Engineer: The target is a bacterial allophanate hydrolase C-terminal domain-containing protein: MDNLRMFVNGQAMSGGSLNTALAGARFLGPATTAPLYRFYSVRDEFPGLHPVGAGGHAVPGELYEVTYEILREHLLPGEPPELELGVIELADGSGTLSMRMRAEALRAPGVTDISEAGGWRAHLAGTGR

The starting minibinder is: MSKERKKEYDKMIDELLESLAEKMKIVESKKSSDPEARRKLVEAQKLRDKINELIEEMKEEDQ

This is the structural model for those sequences.
């Protein structure tokens, strides 16, 4: 039974509204991306990372080891249209799976660059929820 | 979609996920500058594309 490592940075994190989708997954700990990303809010409902050549930020999140069932049944089907499965680089230089912001979604209504917030939790705290 | 049809999709997706996991072991164990990690990343992206296509097909059949 093989698993996949996933980086999560929004509502699937510990304490988030979608963390229950990770029930049965193994929590591997907090992690941070390499400073290669801009970070966006989509209608203040969920965030997304997007890779950039310059002006990138390190974005905090969490690592989980998910089963194929969790990914197939719970994560991928519920993914909003602005996001897609991709690979991101962590601060230690290694890659891992994560949901990423689609390039065409960056122009969509309700999308705001929140790269300066210091992560999704910090952003939500600043908005008053 | 029927239970039999769902089982067919699940099997295809799981086979792709197994291949993806194999590639990701290299991507996760090395620096992104390592040539083998970069080759495995390209392979992983292709598998990711196929997985996304199957998930979209399943969503359309449930509509």
């Amino acid at each position: 039974m093989d698993n996949l490592r996933m980086f999560v940075n929004g509502q699937a994190m510990s304490g988030g509204s979608l963390n229950t989708a990770l029930a049965g997954a193994r929590f591997l700990g907090p992690a941070t991306t390499a400073p290669l990303y801009r970070f966006y809010s989509v209608r203040d409902e969920f965030p997304g990372l997007h890779p950039v050549g310059a002006g990138g930020h390190a974005v905090p999140g969490e690592l989980y080891e998910v089963t194929y069932e969790i990914l197939r049944e719970h994560l991928l089907p519920g993914e909003p249209p602005e996001l897609e499965l991709g690979v991101i680089e962590l601060a230690d230089g290694s890659g891992t799976l994560s949901m990423r912001m689609r390039a065409e979604a960056l122009r969509a209504p309700g999308v705001t660059d929140i790269s300066e917030a210091g992560g999704w939790r910090a952003h939500l705290a600043g908005t008053g929820r | 979609m029927s239970k039999e049809r769902k089982k067919e999709y699940d099997k295809m997706i799981d086979e792709l996920l197994e291949s993806l996991a194999e590639k990701m072991k290299i991507v996760e164990s090395k620096k992104s500058s390592d040539p083998e990690a970069r080759r495995k990343l390209v392979e992983a992206q292709k598998l990711r594309d196929k997985i996304n296509e199957l998930i979209e097909e399943m969503k359309e059949e449930d509509q």

Analyst: All structures and binding effects here are computed, not measured.

Engineer: In the binder's first helix, D14 forms a salt bridge with target R72, and L20 rests against target L97. True or false: D14Y with L20R would favor binding.

Analyst: False; predicted binding is far worse, so the start remains the reference. The mutant cannot be placed reliably on the target. Losing a charge pair and pushing a charge against leucine could both hurt.

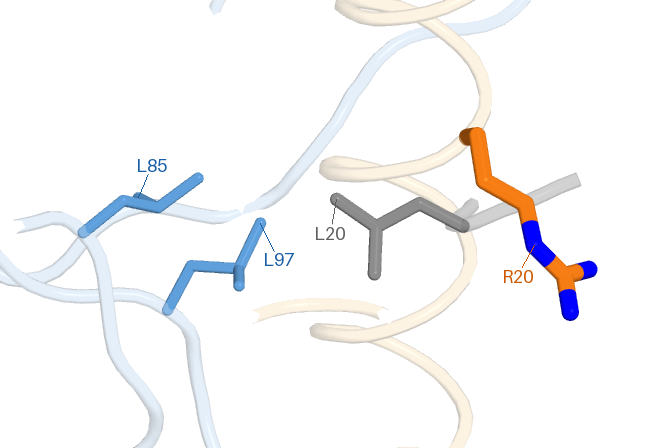
L20R overlaid on the starting pose near target L85 and L97, with the old side chain gray, the new orange and target residues blue. Throughout, dashed lines are the polar contacts of just the one model drawn; the text goes by what most predictions agree on, which may be fewer bonds.

Engineer: Binder M24, further along that helix, touches target V87, T96 and L97. What is expected of M24T?

Analyst: Likely impaired binding. Of those partners, threonine keeps only L97, which suggests it is too short to span the patch.

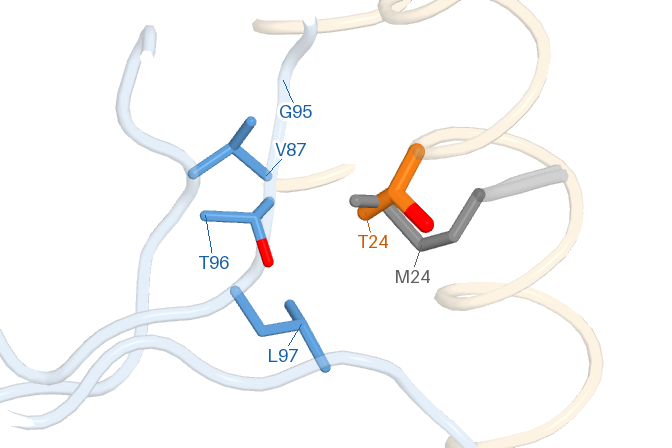
M24T with target V87, T96 and L97.

Engineer: Binder E28, a turn later, forms a salt bridge with target R5. Gain, loss or no change from M24T plus E28W?

Analyst: A predicted loss. The binder shifts, W28 leaves R5 for target V87, E89, S94 and G95, and T24 touches V87 and L97. The added aromatic surface apparently cannot replace what is lost.

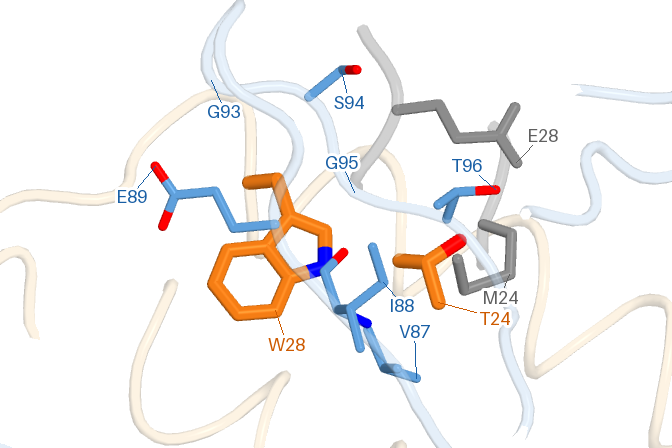
M24T and E28W with target V87, E89, S94 and G95.

Engineer: Binder M12, in the first helix, and E56, in the second, have no lasting target contacts. Should M12K and E56D go into affinity maturation?

Analyst: Yes; they are predicted to boost binding, and this becomes the reference. D56 forms a salt bridge with target R102, while binder N52 meets target L85 and binder K59 hydrogen-bonds to the backbone of target L76. K12 finds no steady partner. The second helix may be better anchored, though neither mutation is tested alone.

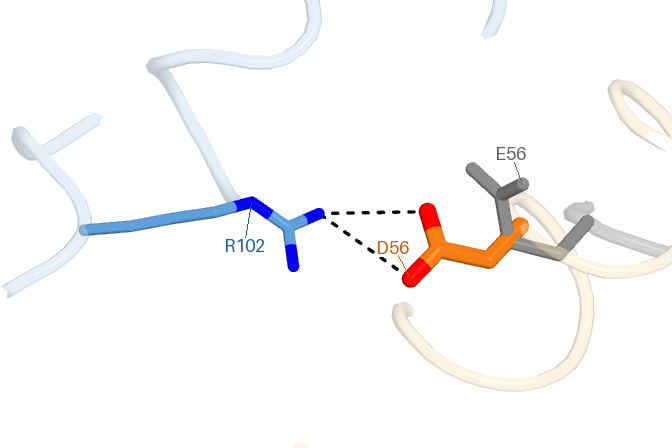
E56D with target R102.

Engineer: K31, in the binder's loop, hydrogen-bonds to the backbone of target D92. I51, in its second helix, grazes target L76 and L85. True or false: K31E with I51E would favor binding.

Analyst: False; the pair is predicted to disfavor it strongly. E31 loses the bond and only brushes target G93, E51 hardly reaches L85, and the second helix loses hydrogen bonds. Glutamate cannot donate a bond as lysine does, and its charge probably suits the leucines poorly.

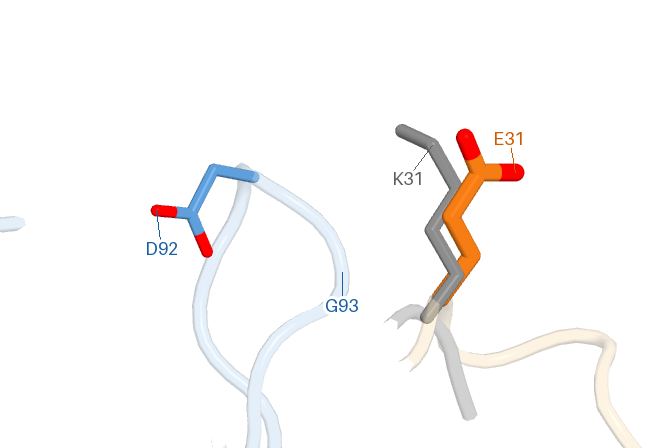
K31E with target D92 and G93.

Engineer: In the reference, binder E28 lies against target R5. What is the expected outcome of E28S?

Analyst: Likely comparable, so the reference stays. Serine hydrogen-bonds to the backbone of target G95. Elsewhere, the first helix gains contacts with target M1 and Y68 but loses a salt bridge to target E73, so the changes may cancel.

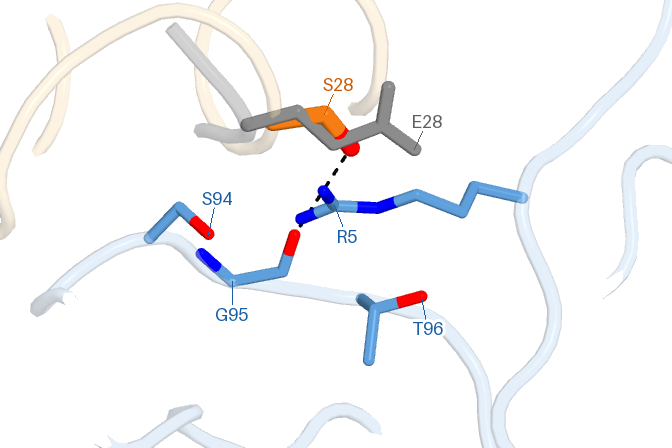
E28S with target R5 and G95.

Engineer: In the binder's second helix, I55 touches target L76, while K59 rests on target P77 and hydrogen-bonds to the target backbone at L76 and E79. Gain, loss or no change from I55L with K59R?

Analyst: A computed loss. L55 still touches L76, but R59 gives up lysine's contacts and sits near target R102. Lost bonds and charge repulsion are plausible causes, although I55L may contribute.

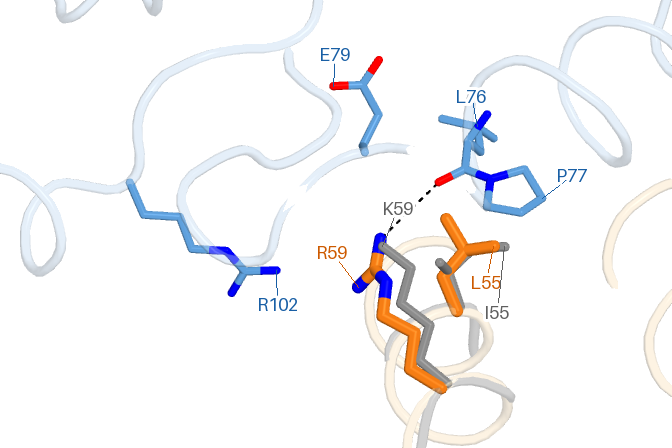
K59R and I55L with target L76, P77, E79 and R102.

Engineer: Back to binder E28, beside target R5. Should E28L be carried forward?

Analyst: No; it greatly undermines modelled binding. Leucine settles against target G95, and binder V27 loses its packing and backbone hydrogen bond there. Leucine may disturb a backbone pairing that small, polar serine leaves intact.

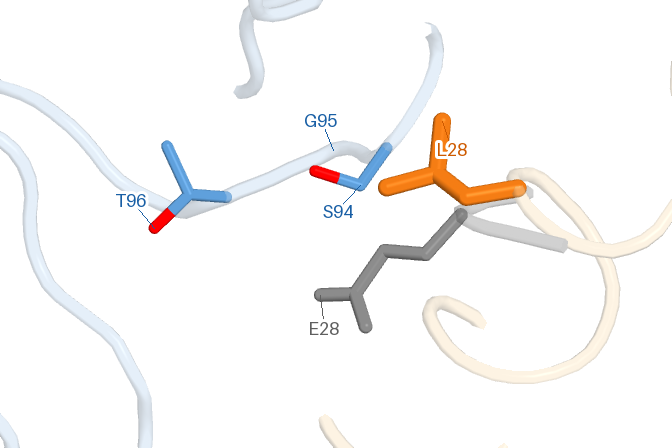
E28L near target S94, G95 and T96, with the old binder overlaid on the new pose.

Engineer: K25, in the binder's first helix, touches target M1, and binder K59 holds target L76, P77 and E79. True or false: K25W with K59N would favor binding.

Analyst: False; predicted binding falls sharply. W25 has no steady partner, and N59 only skims P77 and E79. Both replacements at 59 lose the backbone bonds, hinting that lysine's reach and tip fit best, but each comes with another mutation.

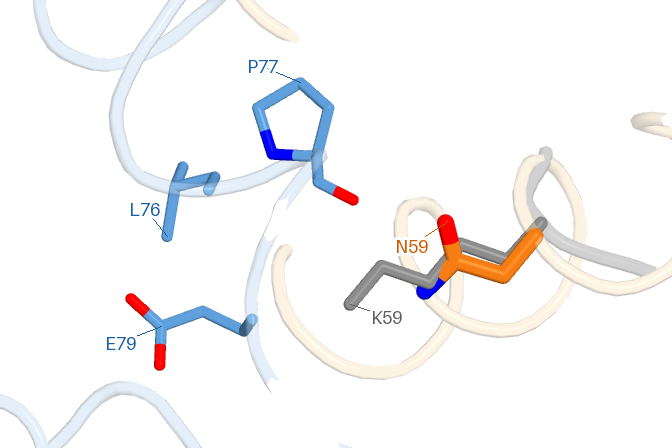
K59N with target L76, P77 and E79.

Engineer: Binder L17, midway along the first helix, contacts target L4, Y68 and L71. What is expected of L17I?

Analyst: Likely improved binding, and this becomes the reference. Isoleucine keeps Y68 and L71 and trades L4 for target R72, while binder I51 closes onto target L85. Branching nearer the backbone may seat it better against the target helix.

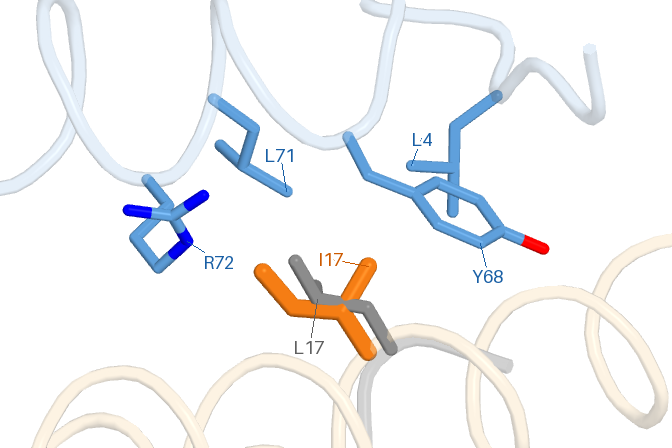
L17I with target L4, Y68, L71 and R72.

Engineer: In the binder's second helix, Q45 has no steady contact. R48 forms a salt bridge with target E84, lies against target L85 and G86, hydrogen-bonds to the L85 backbone and sits near target R100. Gain, loss or no change from Q45I with R48K?

Analyst: A predicted gain, and both join the reference. K48 keeps the packing but loses the salt bridge, the hydrogen bond and the closeness to R100, while I45 has no steady partner. Less repulsion may help, but the contacts do not clearly explain the gain.

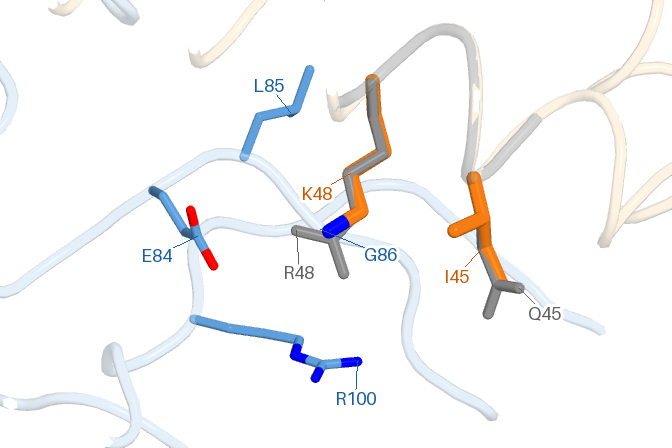
R48K and Q45I with target E84, L85, G86 and R100.

Engineer: Binder V27, late in the first helix, nestles against target G95, and their backbones share a hydrogen bond. Should V27A go into affinity maturation?

Analyst: No; it is expected to weaken binding. Alanine only grazes target S94 and G95, and the bond is lost, though contacts form elsewhere. Valine's bulk probably helps hold the backbones together.

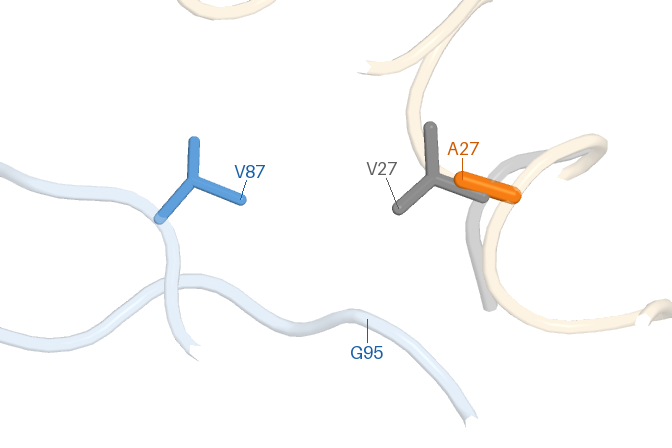
V27A with target V87 and G95.

Engineer: Binder I17 touches target Y68, L71 and R72, while E57, in the second helix, has no lasting contact. True or false: I17M with E57K would favor binding.

Analyst: False; predicted binding is about the same, and the reference stays. M17 trades R72 for target M1, and K57 remains unengaged. New contacts between binder D14 and Y68 may offset those lost near the start of the first helix.

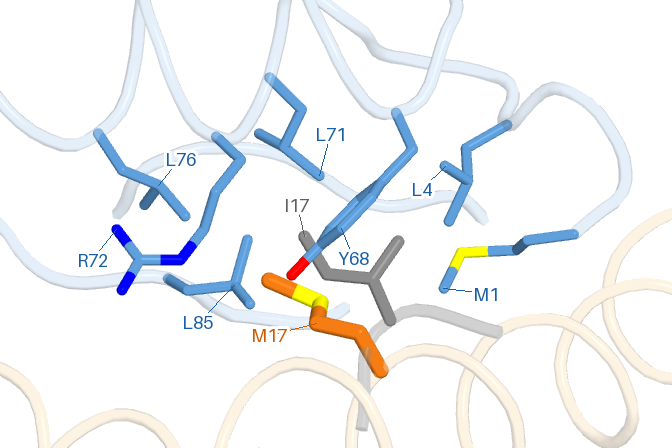
I17M with target M1, Y68, L71 and R72.

Engineer: Binder I17 sits on that same target helix, and binder L20 on target L97. What is expected of I17L with L20V?

Analyst: Likely severely impaired binding. L17 touches target L4 and Y68 but not L71 or R72. V20 still reaches L97, but binder V27 loses its backbone bond to target G95. Undoing L17I probably costs something, and the shorter valine may add to it.

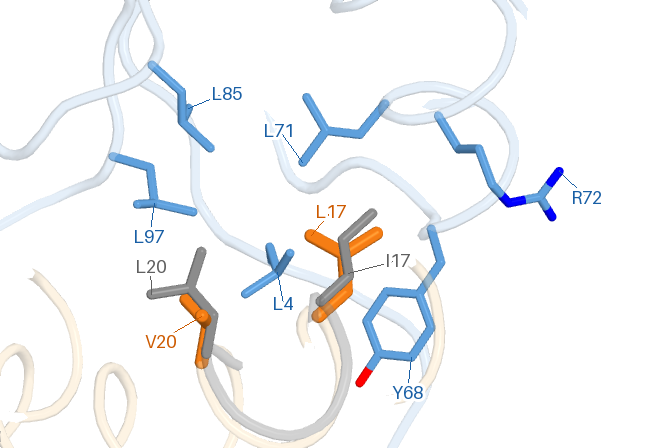
I17L and L20V with target L4, Y68, L71, R72 and L97.

Engineer: Binder I17 contacts target Y68, L71 and R72, and its neighbor E18 also leans on Y68. Gain, loss or no change from I17F with E18M?

Analyst: Essentially no predicted change, so neither is kept. F17 retains those partners and adds target M1, L76 and L85, while M18 only brushes M1. Binder K6 loses its salt bridge to target E73, and such losses may cancel the ring's wider reach.

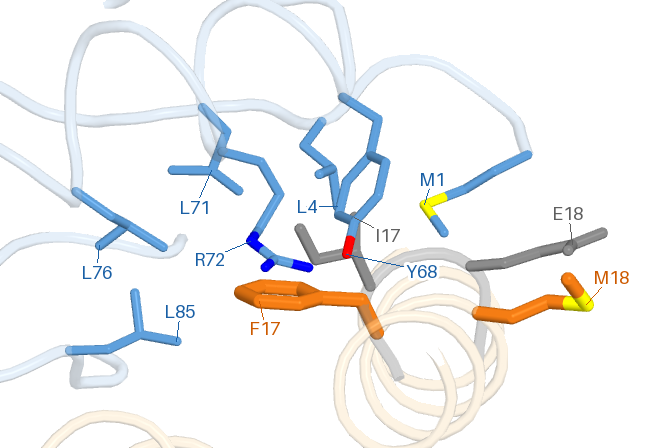
I17F and E18M with target M1, Y68, L71, R72, L76 and L85.

Engineer: Binder V27 has its packing and backbone bond with target G95. Should V27I be carried forward?

Analyst: Optional; modelled binding seems unaffected, and the reference keeps valine. Isoleucine preserves both interactions, consistent with a need for more bulk than alanine offers.

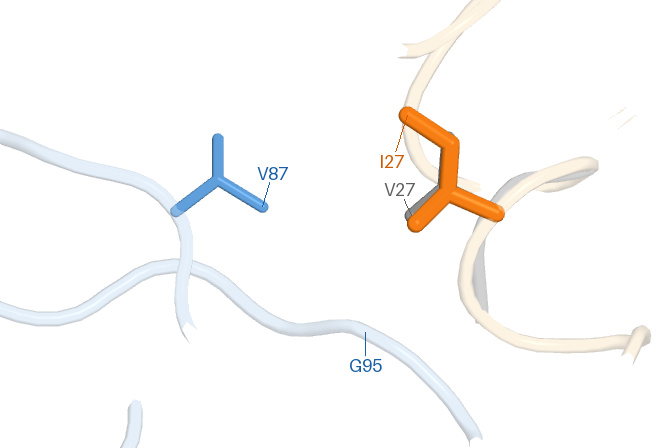
V27I with target V87 and G95.

Engineer: Which design is best overall?

Analyst: The one carrying M12K, L17I, Q45I, R48K and E56D, which is predicted to bind far better than the start, with a confidently modelled interface: MSKERKKEYDKKIDELIESLAEKMKIVESKKSSDPEARRKLVEAIKLKDKINELIDEMKEEDQ

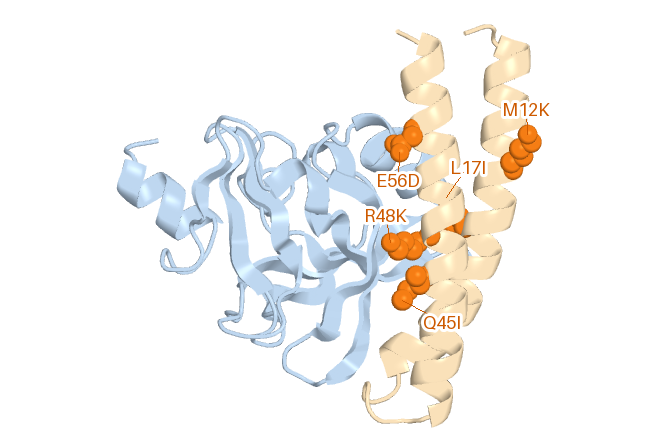
The final complex, with the target pale blue, the binder pale orange and side chains that differ from the start as orange spheres.

Engineer: What does this target want from a binder?

Analyst: The predictions favor a hydrophobic face on the binder's first helix: I17 against target Y68, L71 and R72, L20 on target L97, and a long M24 across target V87, T96 and L97. At 17, isoleucine beats leucine, while methionine and phenylalanine appear tolerated in paired mutations. Valine or isoleucine at 27 supports the backbone pairing with target G95, and 28 accepts glutamate or serine.

Around that face, the favored design pairs binder D14 with target R72 and binder D56 with target R102. It lays binder K48 over target L85 and G86, and bonds binder K31 and K59 to the target backbone. These preferences are less certain because they come from paired mutations.

The predictions argue against shrinking binder 24 or 27 and against leucine at 28. More tentatively, they disfavor charges at the nonpolar positions 20 and 51, and replacing the lysines that hold the target backbone.